Side-chain changes in a minibinder against a DjlA domain protein

The target was the co-chaperone DjlA N-terminal domain-containing protein from a Verrucomicrobiota bacterium.

Target sequence: MNQKQREALVDLLLLGMFADGSLKVGDDQKLLSVIDEIGWESYQTPDLYFQSAIAKARDAADTEAGTLARLKKINGGLASDEIRHQAIGRLERFLSLDGEPGVEESKFLELAKTSLHGERSRSRYTAAPPS

Starting binder sequence: SNSLIYQMLIMAQGKVSDEELQEVYDFIENSDLTIDQLEFFIEQAEKLDSKMSKKVKKLSKKKLKKKKKEEAQ

Predicted complex (target, then binder):
Amino acid sequence: MNQKQREALVDLLLLGMFADGSLKVGDDQKLLSVIDEIGWESYQTPDLYFQSAIAKARDAADTEAGTLARLKKINGGLASDEIRHQAIGRLERFLSLDGEPGVEESKFLELAKTSLHGERSRSRYTAAPPS
Amino acid sequence: SNSLIYQMLIMAQGKVSDEELQEVYDFIENSDLTIDQLEFFIEQAEKLDSKMSKKVKKLSKKKLKKKKKEEAQ
């Protein structure tokens, strides 16, 4: 996982944290635990990155259209289907740490699963065989 | 410990209580924040409409002015 993909994963988790409009106790610690696992390879500290990412996640989460636009950018940043599947798995665990996800969190998880895919991954007709 | 990220999250949530804003105020008062971090708290405080958010904004602006003055030297 490269730094751009790490940033996109953080963006995804932040967007999920705002899905029901409320902060859960320990959400900061959960986010930092993920960073410890995936690493951080930037001369900018995670704190500097979070400053912008939190504001963008809050603004995007105000509407479904904003959420979808943010997910599209996250999809591009994750870049590969392998990393997208890992990101969805991390999101699902992240939203489930304190019990079953609520209605809004479950809706967000399904939206992420639908939005995070390769360019034409829904269409089997666009899959090219490896050369 | 990641007290900064937690305080940024508090400021960004849709509903912020006066108790939460007091916690943010105390954090800003007792921390050596960068210009960019202070600008974040000012920006988020401007989106809120309470007496306590105005105090957070005022403190952040005071520290920002001091930090910019130190940087210009």

Each effect came from comparing predicted interfaces, so structures and outcomes alike were computed, not measured.

Design 1. With I5L+Q37N, the binder ranked better than the starting sequence, our first reference. In its first helix, I5 had rested against target L32 and F50; leucine kept both and also reached D28. In its third helix, Q37 had only grazed target Q51, whereas the shorter asparagine formed a hydrogen bond to it. Binder L9 also picked up target F18. Either the differently branched side chain or the better placed amide could have helped, and both were carried forward in the new reference.

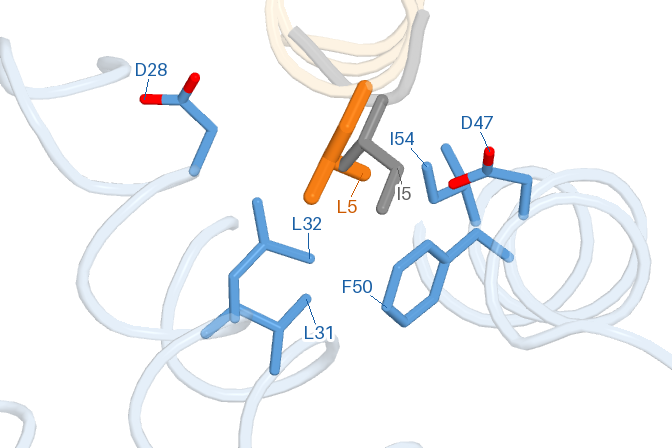
The I5L change, with the old side chain in gray, the new one in orange and target residues, including D28, L32 and F50, in blue. These views use one predicted model apiece and draw its polar contacts as dashes; the text follows the consensus of the predictions, so the two can differ.

Design 2. The predicted effect of L5Y+I10K was negative, and the reference stood. Binder L5 had lain against target D28, L32 and F50, while I10, further along the helix, had brushed target L23. The new design could not be placed with confidence, so its contacts were unknown. Tyrosine may have been too bulky, or lysine's charge unwelcome beside a leucine.

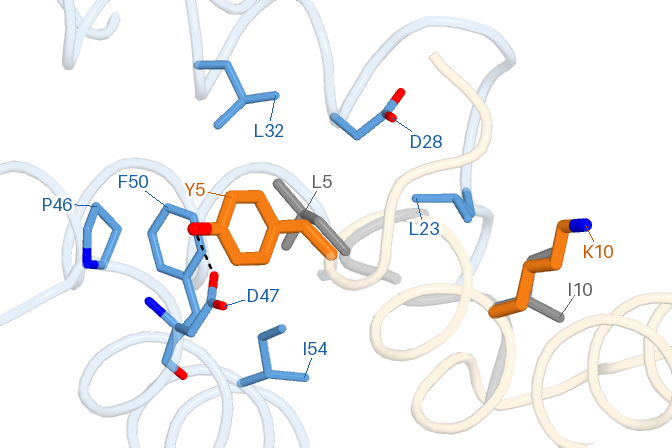
L5Y+I10K, shown with target residues including L23, D28, L32 and F50.

Design 3. S3Y+Y6R left the ranking about where it was, and neither change was kept. Binder position 3, in a loop, had no stable contact as serine or tyrosine. Binder Y6 had touched target L23 and D28, and arginine retained only D28, while binder L5 added target L31. The ring at position 6 therefore seemed dispensable, at least in this combination.

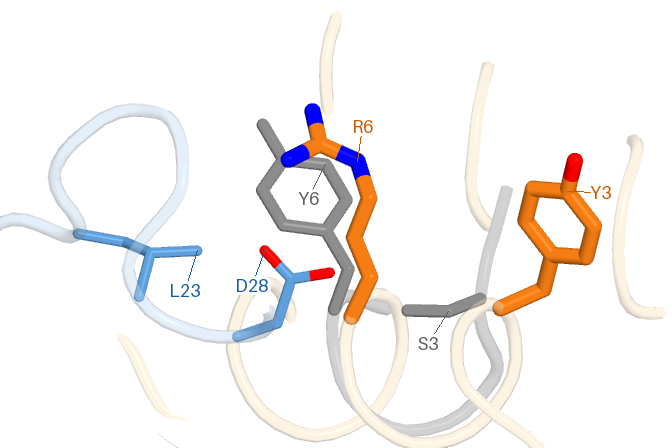
S3Y+Y6R, shown with target L23 and D28.

Design 4. Predicted affinity fell with L9M+N37H, so the pair was dropped. In the first helix, binder L9 had nestled among target M17, F18, L23, D28 and I54. Methionine gave up F18 and I54 and reached D27, trading hydrophobic neighbours for an acidic one. Histidine at binder position 37 lost the hydrogen bond to target Q51 and only skimmed that residue and D47. Either loss could have mattered, despite new contacts from binder I10 to target L23 and from the backbone of binder M11 to target R58.

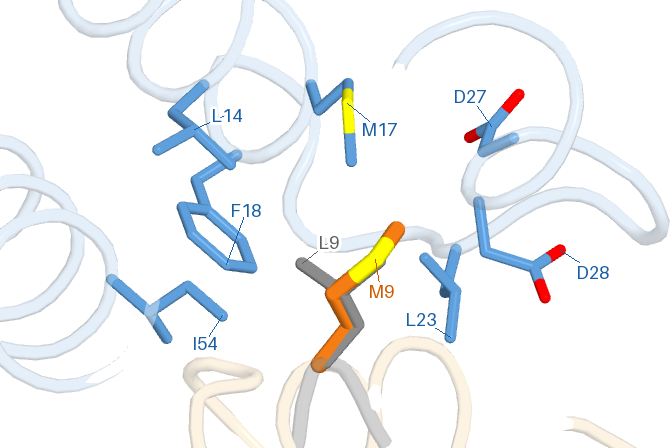
L9M among target residues including M17, F18, L23, D27 and I54.

Design 5. Next came A12E+D36F, which ranked lower and was set aside. Binder A12, at the end of the first helix, had sat against target F18 and R58, with a backbone hydrogen bond to the arginine. Binder D36, in the third helix, had made a backbone hydrogen bond to target Q51. No reliable arrangement emerged afterwards. Glutamate can pair with arginine, but here it may have crowded target F18; alternatively, phenylalanine may have disturbed the polar contact at Q51.

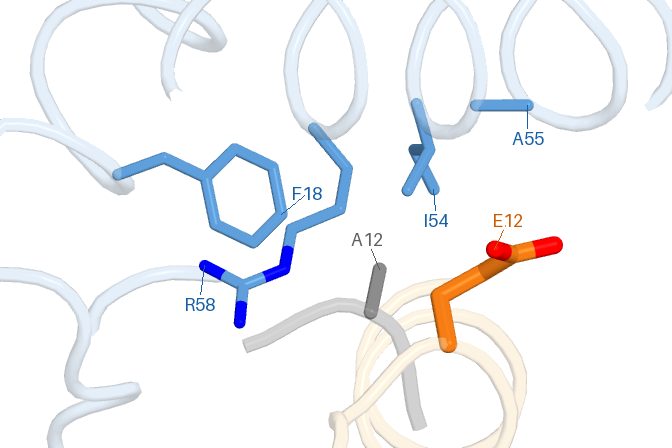
A12E beside target F18, I54, A55 and R58.

Design 6. L5R+L9Y ranked far worse than the reference and went no further. Between them, these binder leucines had covered a largely hydrophobic stretch of the target, including M17, F18, L23, L32, F50 and I54. With both replaced, the binder's position became uncertain. That surface probably had little to offer a charged arginine, little room for a tyrosine, or both.

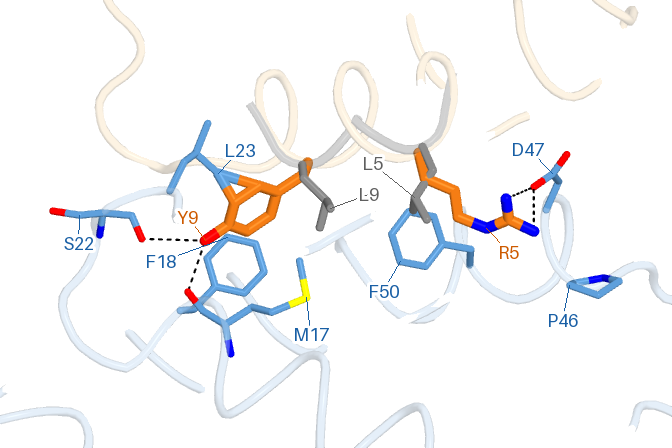
L5R+L9Y, shown with target residues including M17, F18, L23, D47 and F50.

Design 7. For Q13F+G14P, the predicted effect was positive. In the loop after the first helix, binder Q13 had hydrogen-bonded to the backbone of target L23, and binder G14 had shared a backbone hydrogen bond with target G21. Both bonds disappeared, and the phenylalanine spread across target M17, F18, G21, S22 and L23. Proline made no lasting contact, though it may have stiffened the loop. Binder I10 gained target L23, while binder L9 and A12 let go of target F18 and R58, respectively. Burying an aromatic ring plausibly outweighed these losses, and this design became the reference.

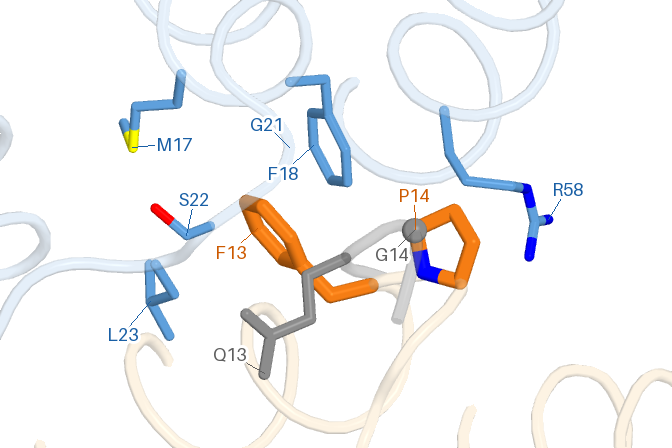
Q13F+G14P beside target residues including M17, F18, G21, S22 and L23.

Design 8. With L9Y+F40M, predicted affinity fell sharply, and the reference was retained. Binder L9 had contacted target M17, L23, D28 and I54, and binder F40, in the third helix, had leaned on target Q51 and I54. The new complex was too uncertain to read. Tyrosine at position 9 had now appeared in two large drops, suggesting a site too tight for it, although losing the F40 ring could also have contributed.

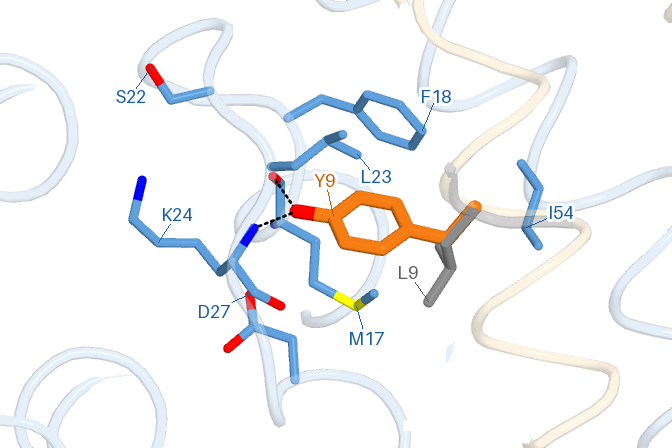
L9Y among target residues including M17, F18, L23 and I54.

Design 9. The pair L9M+A12S ranked lower and was not adopted. At binder position 9, methionine kept the leucine's partners and added target D27. At position 12, serine kept target F18 and added R58. More contacts thus did not mean a better design, and they left the drop unexplained. Possible costs were ordering a flexible methionine or placing a hydroxyl against an aromatic ring.

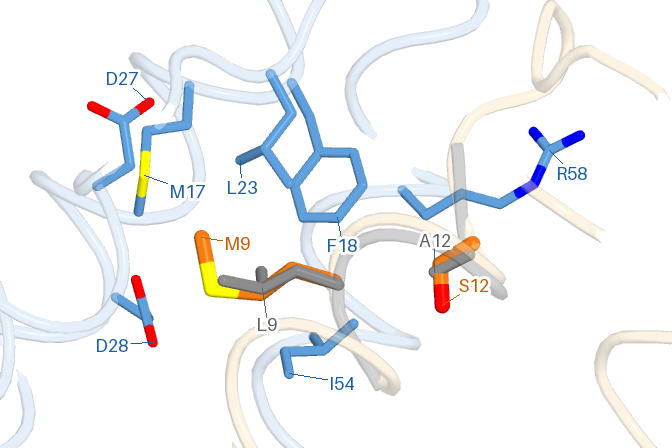
L9M+A12S, shown with target residues including F18, L23, D27 and R58.

Design 10. Y6K+F13L had a negative predicted effect, leaving the reference in place. Lysine at binder position 6 held on to target D28 but lost L23. Leucine at position 13 still met target F18, S22 and L23, but no longer M17 or G21. Elsewhere, binder P14 gained target G21 and binder L4 lost target D47. Since arginine at position 6 had shed the same contact without evident cost in design 3, the smaller side chain at 13 was the likelier cause.

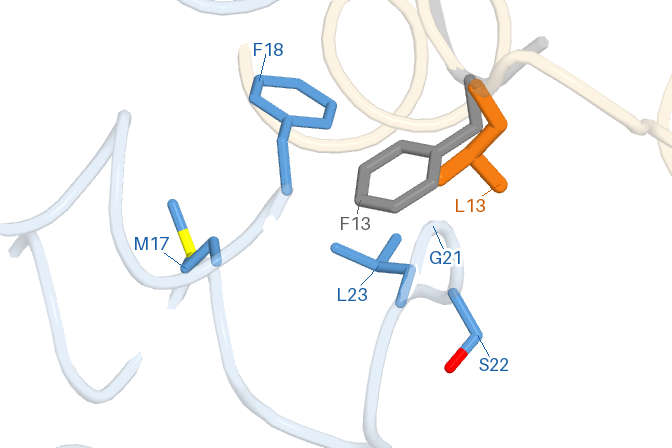
F13L beside target M17, F18, G21, S22 and L23.

Design 11. When L9M+A12I was tried, the design ranked worse and was discarded. Methionine at binder position 9 lost target I54, while isoleucine at 12 extended beyond target F18 to I54 and R58. Around them, binder I10, F40 and K47 lost their packing against target L23, I54 and R58, respectively. The branched isoleucine may have wedged the surfaces apart, but L9M had also been present in two earlier declines.

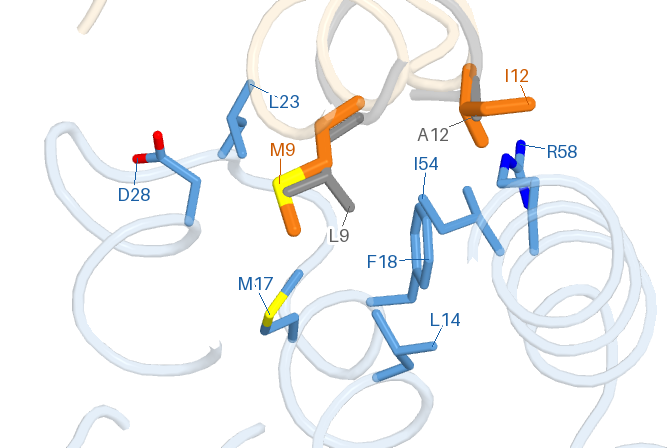
L9M+A12I among target residues including M17, F18, L23, I54 and R58.

Design 12. Predicted affinity rose with I10V+V16S, and both changes entered the reference. At binder position 10, the smaller valine touched target L23 just as isoleucine had. Position 16, in the binder's loop, had no stable target contact before or after. Binder A12 did regain target R58, but the contacts gave no clear explanation. A subtle resettling of the helix and loop was one possibility.

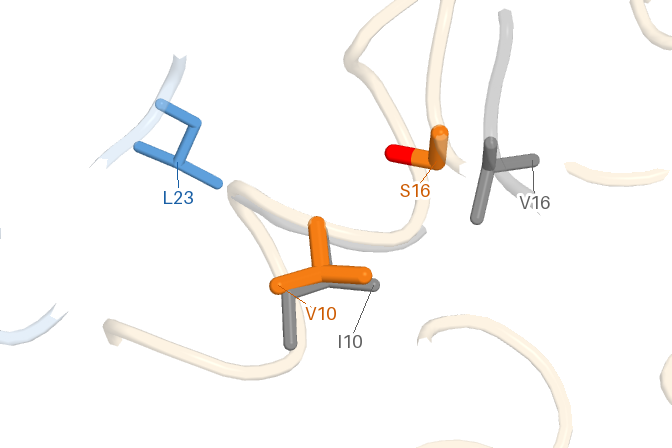
I10V+V16S, shown with target L23.

Design 13. The predicted effect of L5K+M8Y was strongly negative, and neither change survived. On the first helix, binder L5 had met target D28, L32 and F50, and binder M8 had lain across target Q51 and I54. No trustworthy placement was found for the altered binder. Burying lysine's charge against hydrophobic residues was a likely penalty, and a rigid tyrosine may not have fitted where methionine could bend.

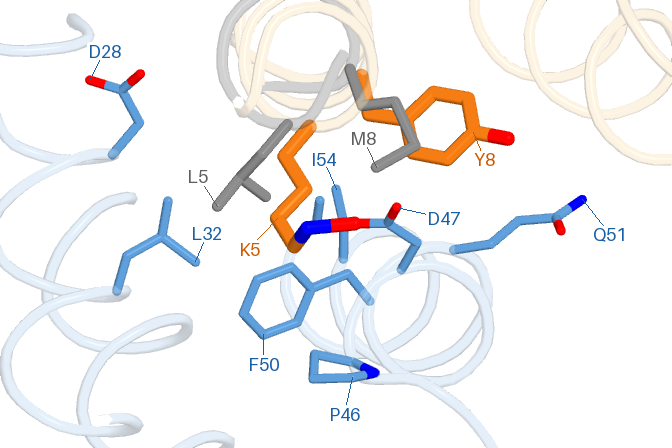
L5K+M8Y, shown with target residues including L32, F50, Q51 and I54.

Design 14. I28V+K61E ranked about level with the reference, which stayed as it was. Binder positions 28 and 61 lay in the second and fourth helices, and neither engaged the target in either form. Trimming a methyl group and reversing a charge away from the interface appeared to matter little.

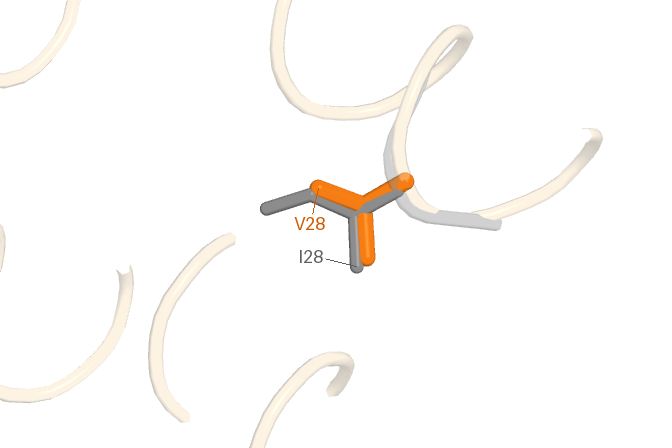
I28V in the binder, with no target residue near enough to draw.

Design 15. With N2K+K61E, predicted affinity was essentially unchanged, and the pair was not kept. Neither binder position 2, in the opening loop, nor position 61 held a persistent target contact before or after. Binder A12 lost its packing against target R58, which suggested that this contact alone was not decisive.

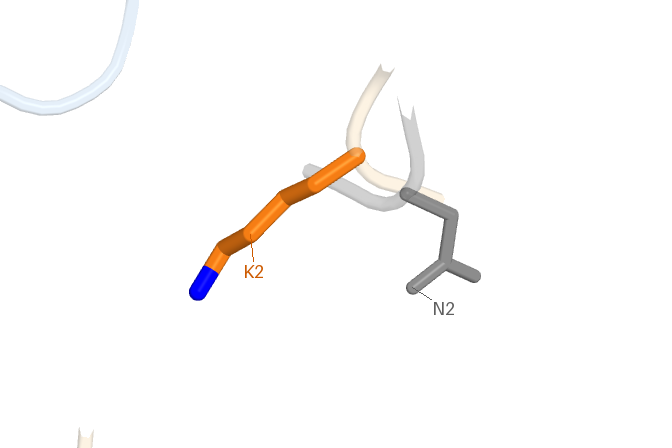
N2K in the binder, with no target residue within drawing distance.

Design 16. S60A+K67R had a neutral predicted effect and was left behind. Both positions belonged to the binder's fourth helix, and neither the old nor the new side chains settled against the target. These conservative changes presumably went unnoticed at the interface.

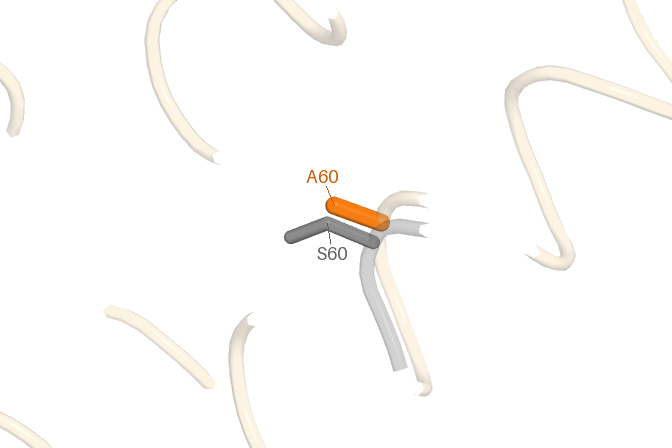
S60A in the binder, with no target residue close enough to show.

Design 17. The ranking hardly moved for I28V+L48N, so the reference remained. Binder position 28 again made no stable contact. The binder's L48, in a loop, had just brushed target R58, and asparagine gave up even that. Binder A12 also slipped off R58, again without apparent cost.

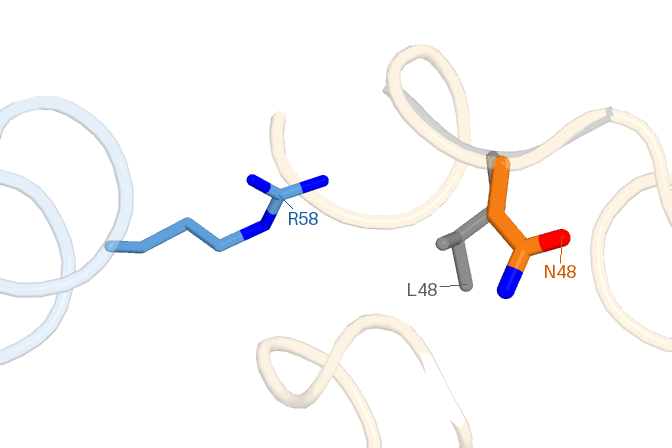
The binder's L48N change near target R58.

Design 18. A12S+K47L ranked below the reference and was rejected. Serine at binder position 12 kept target F18 and exchanged packing on R58 for a backbone hydrogen bond. Binder K47, in the third helix, had lain against target R58 despite their like charges and formed a salt bridge with target D59. Leucine kept the packing and removed the repulsion, but broke the bridge. Binder M8 gained target F50, and binder Q44 hydrogen-bonded to target R58. The lost charge pair may have outweighed these gains, though A12S could also have been responsible.

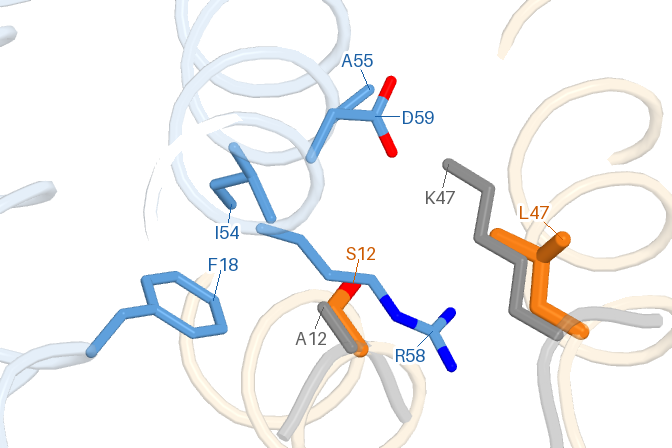
A12S+K47L beside target residues including F18, R58 and D59.

Design 19. Predicted affinity fell steeply with D36I+N37S, and the reference held. Binder D36 had touched the target's L48 and made a backbone hydrogen bond to target Q51, to which binder N37 was also hydrogen-bonded. The new design had no dependable position on the target. Serine may have been too short to reach Q51, or the branched isoleucine may have unsettled this part of the third helix.

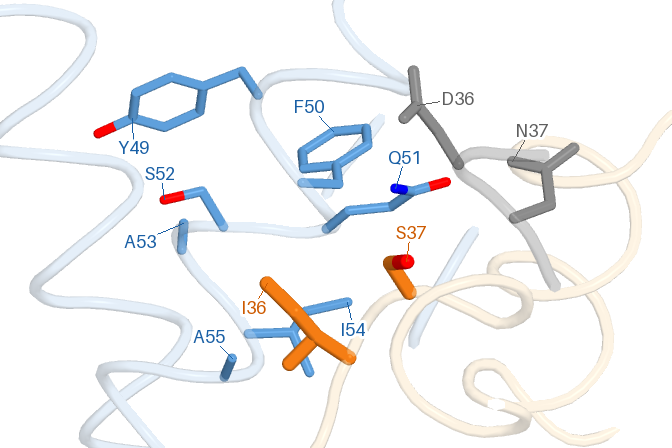
D36I+N37S laid onto the earlier design's pose, with target residues including F50, Q51, S52 and I54.

The best design overall was design 12, carrying I5L+I10V+Q13F+G14P+V16S+Q37N. It ranked far better than the start, and its interface was predicted with confidence.

Final binder sequence: SNSLLYQMLVMAFPKSSDEELQEVYDFIENSDLTIDNLEFFIEQAEKLDSKMSKKVKKLSKKKLKKKKKEEAQ

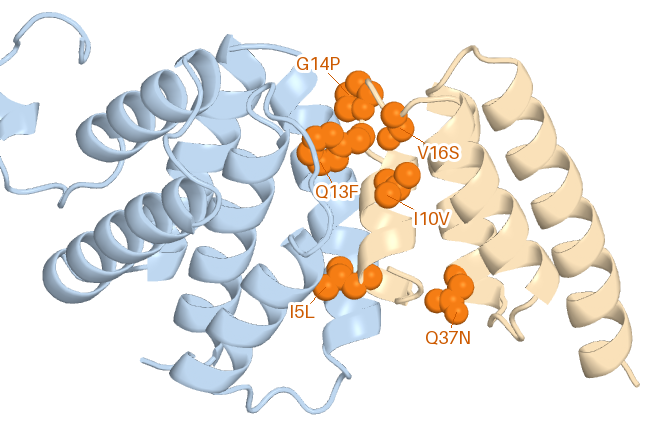
The whole final complex, with the target in pale blue, the binder in pale orange and the side chains that differ from the start as orange spheres.

So what did this target want from a binder? Because changes came in pairs, the preference at any single position remained an inference. The predictions favored a closely fitting hydrophobic face on the binder's first helix: L5 against target L32 and F50, M8 against target Q51 and I54, L9 between target L23 and I54, and V10 on target L23. They favored a small alanine at binder position 12, beside target F18 and R58, followed by an aromatic F13 over target M17, F18 and the G21 to L23 loop, with P14 and S16 in the binder's own loop. On the third helix, they favored polar D36 and N37 at target Q51, the F40 ring against target Q51 and I54, and a positive K47 within reach of target D59.

The changes to avoid, on these predictions, were a charge or a large ring at binder position 5, methionine or tyrosine at 9, larger side chains at 12, and bulky hydrophobic ones at 36. Designs that gave up the F13 ring, the N37 hydrogen bond or the K47 salt bridge also ranked lower, while the changes tried in the opening loop and the second and fourth helices made little predicted difference.